# Minibinder mutations against Candida Ten1

A leucine closes the chain of Candida Ten1, the target here, at the tip of a short tail that follows its last helix. The binding site took in that tail, the helix and the strands beside it.

Target sequence: MILVIFFPYEFNRNQHQINGYLHYKSRAMTHIVVSPSLLPELLPKASANSPKHIRLFCQILSYEPSRFMLTVGKVPMLSNVDNDPIDINVKELLATSTSSLSFEVGDVIEIDGCFNGRKVEPISICEMQWSDVTIEKLQVLDYMSDMKPL

Starting minibinder, 93 residues: SIAEKIEETKEIVQDLTERVIQIFLKILHNLGGDPDELIKVANQTKASARKLIKLIDNSPDKDSPEYKEMKKNAEINLKMLDLIIAAIKKDSA

Computed backbone of the complex, before any changes:
Amino acid sequence: MILVIFFPYEFNRNQHQINGYLHYKSRAMTHIVVSPSLLPELLPKASANSPKHIRLFCQILSYEPSRFMLTVGKVPMLSNVDNDPIDINVKELLATSTSSLSFEVGDVIEIDGCFNGRKVEPISICEMQWSDVTIEKLQVLDYMSDMKPL
Amino acid sequence: SIAEKIEETKEIVQDLTERVIQIFLKILHNLGGDPDELIKVANQTKASARKLIKLIDNSPDKDSPEYKEMKKNAEINLKMLDLIIAAIKKDSA
């Protein structure tokens, strides 16, 4: 997979860069996901040949170390009511991570990875200090989760 | 062609959305730095979104399903940017 993750280009500061930007087609769009079980419906074009980059916000429901299997569900404070859990294999993540990762039940995490139409392939995991998230930030996450990909 | 204009406009909408996502992730992870600069960038991004909506509205194909979805996406980005600005102000209060 060739996934190009870009920090935002200064879209509105330079008009001639906007024109060059229109001819630049190597970027992959990041999809914010807050309903893990809805991934196939949200990203129906995802496949092994065309994996989609995602940023998944979720809560750890269980971890089985002998199988490297993390089970995650939706963040409970979001308005999306679908809470079917999914399993994520973290073997490769743990083998390649430069930081010590700890998977505690109940932790809210952000998973940076790819969806290949069948499973999530995690690249990195970040813990969230969810108690500091304001209502405005939760509303942004809700809008992002409802946005249909183009 | 019309198909080429749709694809070019689609890329602009996708890049707008990616910019909004990156601003949001910065504030979510407390990596944003100066709140006045973040609000300035968010307002510039809103201006870009409004310009994009005007571009779509001035297209002869504005009623096509593709342009309607692109306009809806740009409008959602405007709502998110309003919430992002409000969140920045709350965090800096």

All structures and effects on binding described here came from computer prediction, and none was measured in a laboratory.

The binder began with helices 1 and 3 against Ten1. Its Phe24 lay among the target's Lys137, Val140, Leu141 and Met144, while both helices gathered around the target's terminal Leu150. Each mutant was built on the best design so far and compared with it, and mutations were carried forward only where stated.

## The rim and outer surface

The first mutant, D15Q with D91S, was expected to hurt binding. Binder Asp91, on helix 3, had formed a salt bridge with the target's Lys137, whereas the short, neutral serine found no steady partner. On helix 1, the new Gln15 reached target Phe7 as the binder moved. The lost charge pair may have mattered, but the two mutations could not be separated.

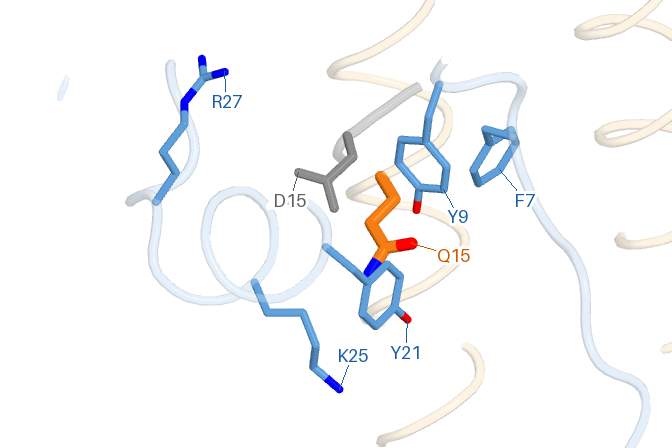
D15Q near target Phe7, Tyr9 and Tyr21, with the old side chain in gray, the new one in orange and target residues in blue. The close-ups each come from a single predicted structure, whose polar contacts are dashed; the description keeps to bonds found in a majority of the models.

For S64K, no real change was expected. Neither serine nor lysine at this binder loop position engaged Ten1, and although the binder settled differently, the contacts gained and lost elsewhere brought no net advantage.

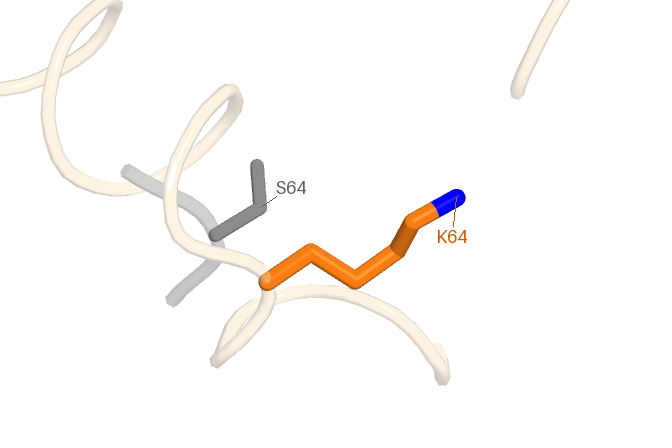
S64K, with no target residue near enough to draw.

Combining I12L and Q44M was also predicted to make little difference. These positions, on binder helices 1 and 2, had no lasting contact with the target before or after, so the greasier methionine had no Ten1 surface to cover.

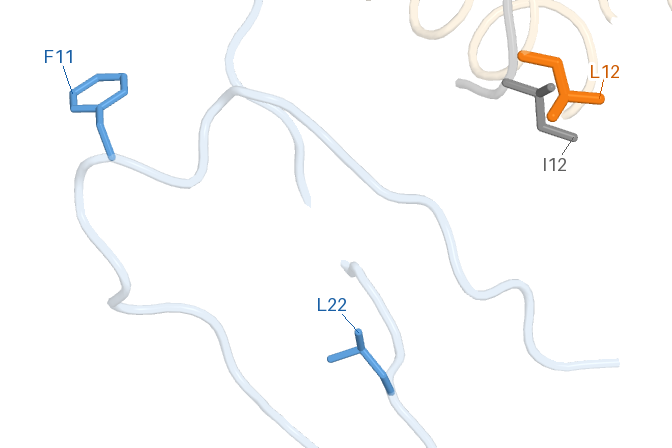
I12L with target Phe11 and Leu22.

S48A left expected binding about level. Alanine generally suits a helix better than serine does, but this spot on binder helix 2 stayed out of the interface with either residue.

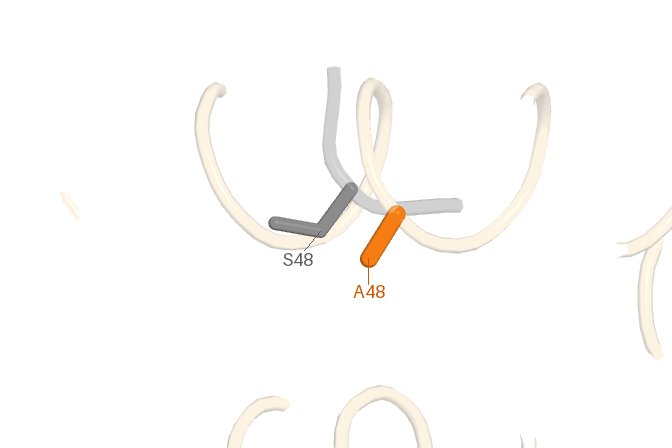
S48A, with the old binder laid onto the new pose and no target residue in range.

## Around the target's tail and Thr30

The Q14R and E69G mutant was expected neither to help nor to hurt. Binder Gln14 had rested against target Met29 and Leu150, and arginine instead hydrogen-bonded to the Leu150 backbone. Glycine at binder position 69 gave up most of the glutamate's contact with that same leucine. The changes may have offset each other, or each may have counted for little.

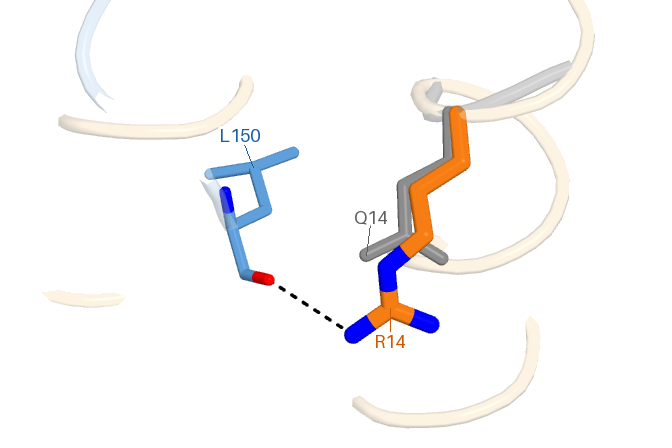
Q14R beside target Leu150, with the old binder laid onto the new pose.

E18R together with M70F was expected to hurt badly. Binder Glu18, on helix 1, had hydrogen-bonded to the target's Thr30, including its backbone. Arginine, a donor where glutamate is an acceptor, lost those bonds and lay against target Phe6. On helix 3, Phe70 failed to keep the methionine's contact with target Leu150, and binder Lys10 and Val13 came away from it too. Either mutation could have driven the decline.

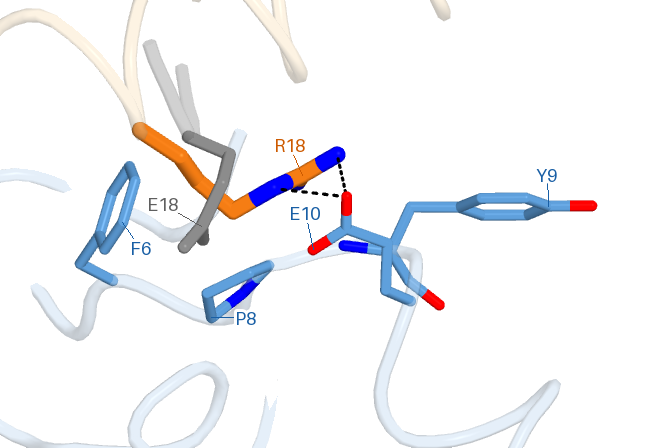
E18R with target Phe6, Pro8, Tyr9 and Glu10, the old binder overlaid on the new pose.

No appreciable effect was expected from N77W. Like the asparagine before it, the tryptophan on binder helix 3 only grazed target Met147, so its large ring apparently found no pocket to fill.

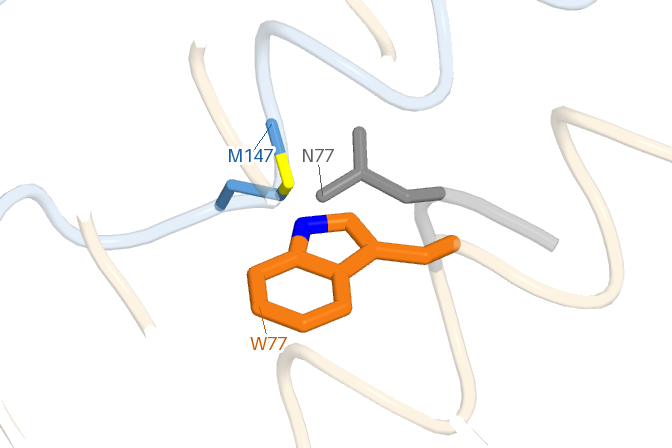
N77W next to target Met147.

I12V with Q22W came out roughly even in predicted binding. Binder position 12 still had no steady partner. Gln22, on helix 1, had just brushed target Pro8, while tryptophan reached target Asn14 and Ile18. Covering more of this outlying surface did not evidently pay.

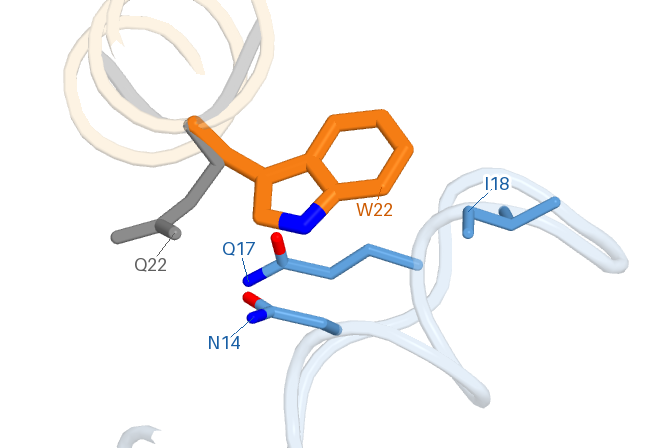
Q22W with target Asn14, Gln17 and Ile18, the old binder overlaid on the new pose.

Pairing K10Q with V13M was expected to hurt. Binder Lys10 and Val13, a turn apart on helix 1, had both pressed against target Leu150. Neither replacement did, and binder Met70 lost its hold there as well. A compact valine may cradle the leucine better than a long, flexible methionine, though the glutamine could share the blame.

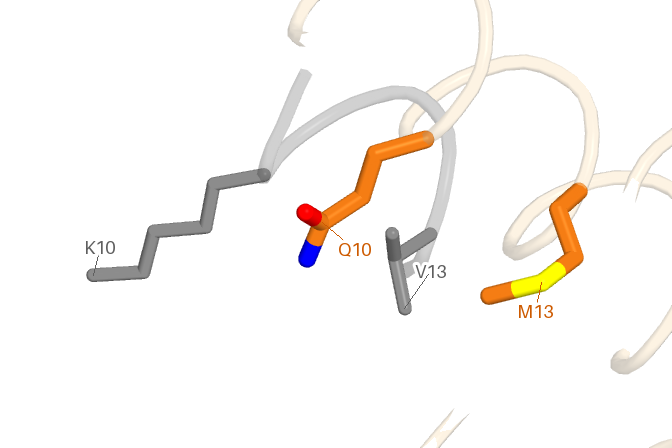
K10Q and V13M, with the old binder laid onto the new pose and no target residue close enough to show.

The mutant carrying Q14E and R19I was expected to help, and it became the best design so far. Binder Glu14 kept the glutamine's contact with target Met29 but largely left Leu150. Binder Arg19 had only skimmed target Tyr9, whereas isoleucine settled against Pro8 as the binder shifted. A hydrophobic side chain meeting a proline ring is a plausible source of the gain, but neither mutation was tested alone.

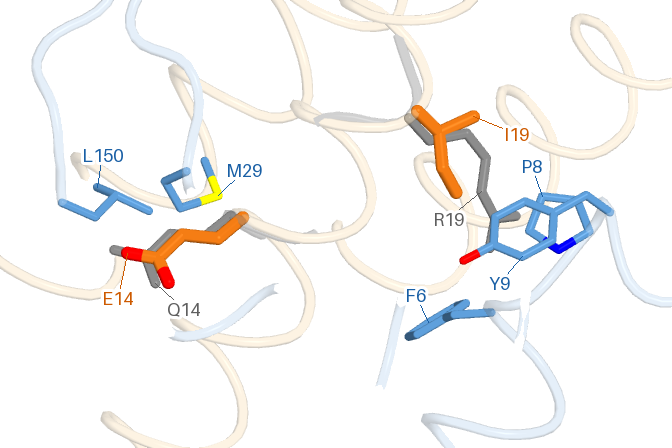
R19I and Q14E with target Phe6, Pro8, Tyr9, Met29 and Leu150, the old binder overlaid on the new pose.

## Along the target's last helix and its flanks

On that new background, A87F was expected to hurt. The alanine on binder helix 3 had sat against target Lys137, and phenylalanine spread over Glu136, Lys137 and Val140. Meanwhile binder Leu83 lost target Glu136 and Gln139, and binder Ile27 lost Lys137. The ring probably wedged into a space better suited to a small residue, displacing its neighbors.

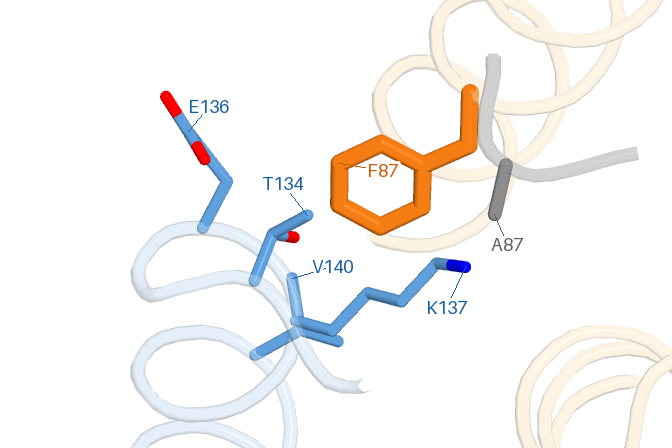
A87F among target Thr134, Glu136, Lys137 and Val140.

M80K, in the middle of binder helix 3, was expected to help and was carried forward. Methionine had lain on target Val140, Tyr143 and Met144. Lysine ran along Tyr143 and Met147 and ended in a salt bridge with target Asp146. Its hydrocarbon stem and charged tip seem well matched to a greasy patch bordered by an acid. The binder also moved, bringing its Leu28 against target Val133 and Lys137.

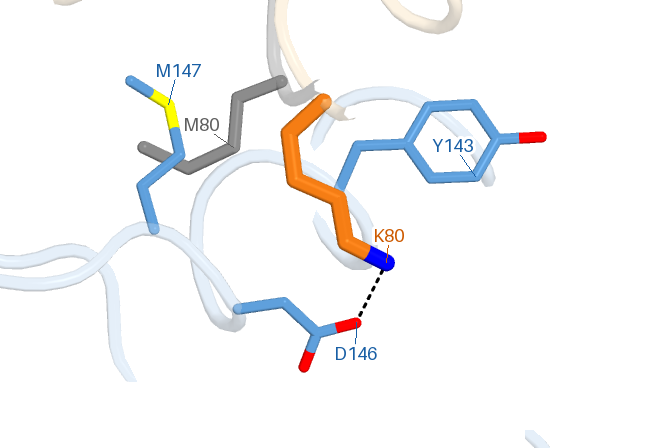
M80K with target Tyr143, Asp146 and Met147, the old binder overlaid on the new pose.

Restoring the glutamine with E14Q, alongside I76T, was expected to leave binding much as it was. Binder Glu14 had by then only faint contact with target Met29 and Leu150, and glutamine returned to Leu150. On helix 3, the smaller threonine gave up most of Ile76's contact with target Lys148. Unless the two effects cancelled, the charge at position 14 mattered little.

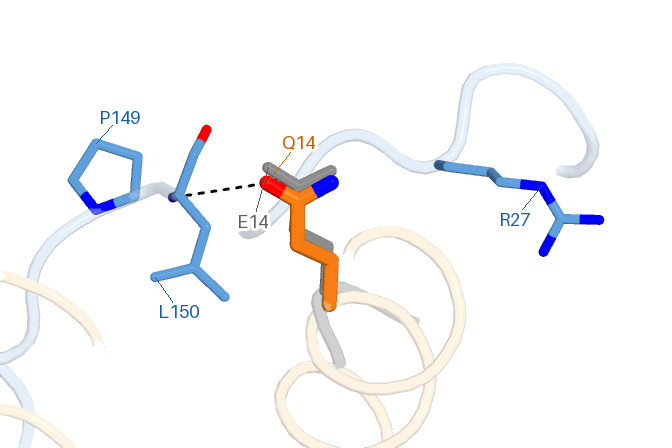
E14Q with target Arg27, Pro149 and Leu150.

Predicted binding held steady with I27V and D91N. Binder Ile27 had scarcely reached target Lys137, and with valine there the backbone hydrogen-bonded to it. Binder Asn91 kept the aspartate's hydrogen bond to target Thr134 and its contact with Glu136. It lost the Lys137 salt bridge but also removed a negative charge from beside Glu136, which may have been an even trade. The bridge was therefore dispensable in this setting.

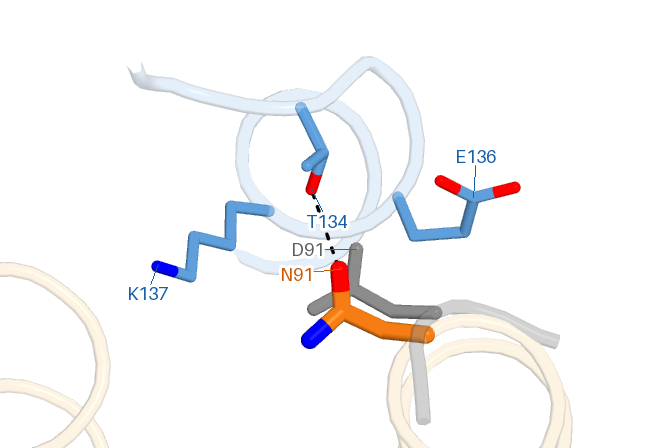
D91N with target Thr134, Glu136 and Lys137.

A large loss was expected from E18L with F24H. Leucine at binder position 18 could not replace the glutamate's hydrogen bonds to target Thr30. Binder His24 stayed against target Lys137, Val140 and Met144 and hydrogen-bonded to the Lys137 backbone, but it lost Leu141 and put a polar ring in a mostly hydrophobic hollow. Both mutants that removed Glu18 fared very poorly, which suggests that it mattered, although each carried a second mutation.

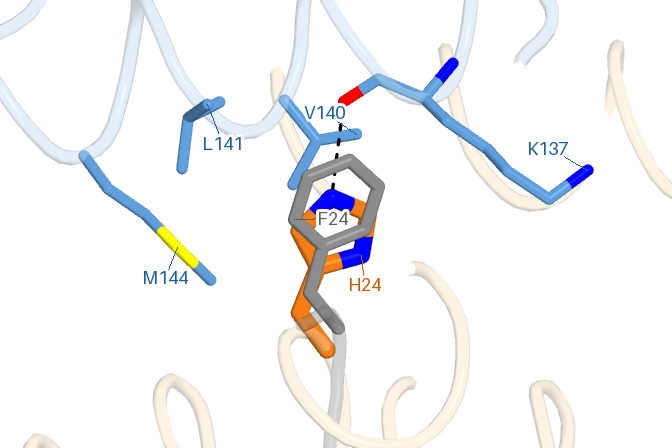
F24H among target Lys137, Val140, Leu141 and Met144.

L83G was expected to be about neutral. Binder Leu83, on helix 3, had leaned on target Tyr143, and glycine left only a trace of that contact. The leucine apparently contributed little in this arrangement, even though glycine usually weakens a helix.

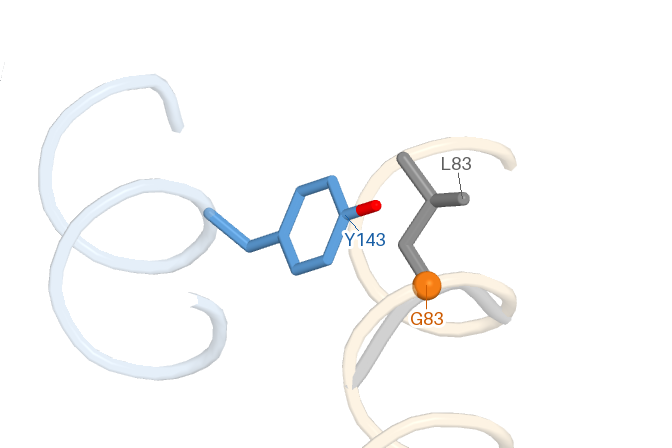
L83G beside target Tyr143.

K10V combined with L31E was expected to help, and both were kept. Binder Val10 had less contact with target Leu150 than the lysine had, and binder Met70 also let go of it. Position 31, in a binder loop, did not engage Ten1 as either leucine or glutamate. The contacts did not explain the gain.

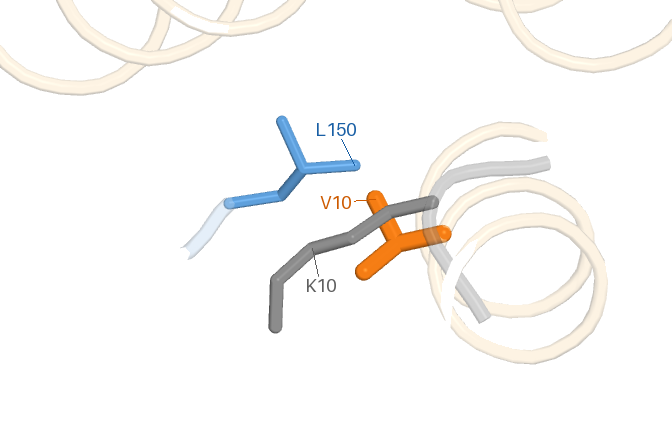
K10V near target Leu150.

## The full interface

The best design overall carried K10V, Q14E, R19I, L31E and M80K. It was predicted to bind far better than the starting design, with a confidently modelled interface.

Final sequence: SIAEKIEETVEIVEDLTEIVIQIFLKILHNEGGDPDELIKVANQTKASARKLIKLIDNSPDKDSPEYKEMKKNAEINLKKLDLIIAAIKKDSA

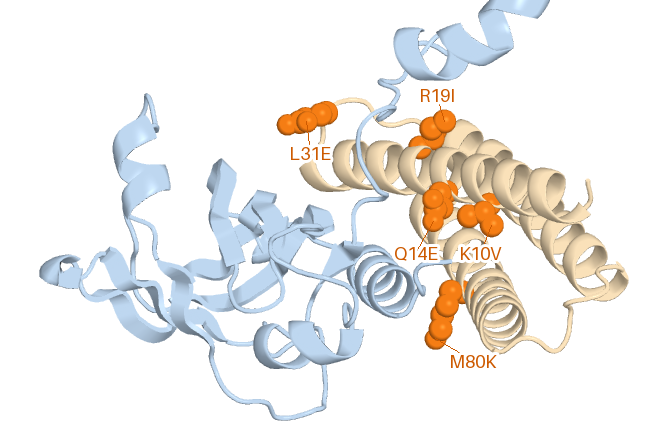
The final complex, with Ten1 in pale blue, the binder in pale orange and side chains that differ from the start as orange spheres.

The predictions favored a hydrophobic center on the target's last helix and neighboring strands. Binder Phe24 covered target Val140, Leu141 and Met144, Leu28 reached target Phe57 and Met128, and Ile21 and Ile84 flanked target Met144. Toward the edges, the favored design had a compact Val13 against target Leu150 and a hydrophobic Ile19, which ended up against target Tyr21.

Around that center, the predictions favored polar side chains with specific partners. The clearest case, supported by a single mutation, was a long, positive residue at binder position 80 that crossed target Tyr143 to reach Asp146. A hydrogen-bond acceptor such as glutamate at position 18, facing target Thr30, also appeared worth keeping. Binder position 91 accommodated aspartate or asparagine beside target Thr134, and position 83 needed little side chain once Lys80 was present.

The predictions disfavored a bulky ring at binder position 87. With less certainty, because the mutations came in pairs, they also argued against replacing Glu18, making position 24 polar or lengthening Val13. Tryptophans at peripheral positions 22 and 77 brought no expected benefit.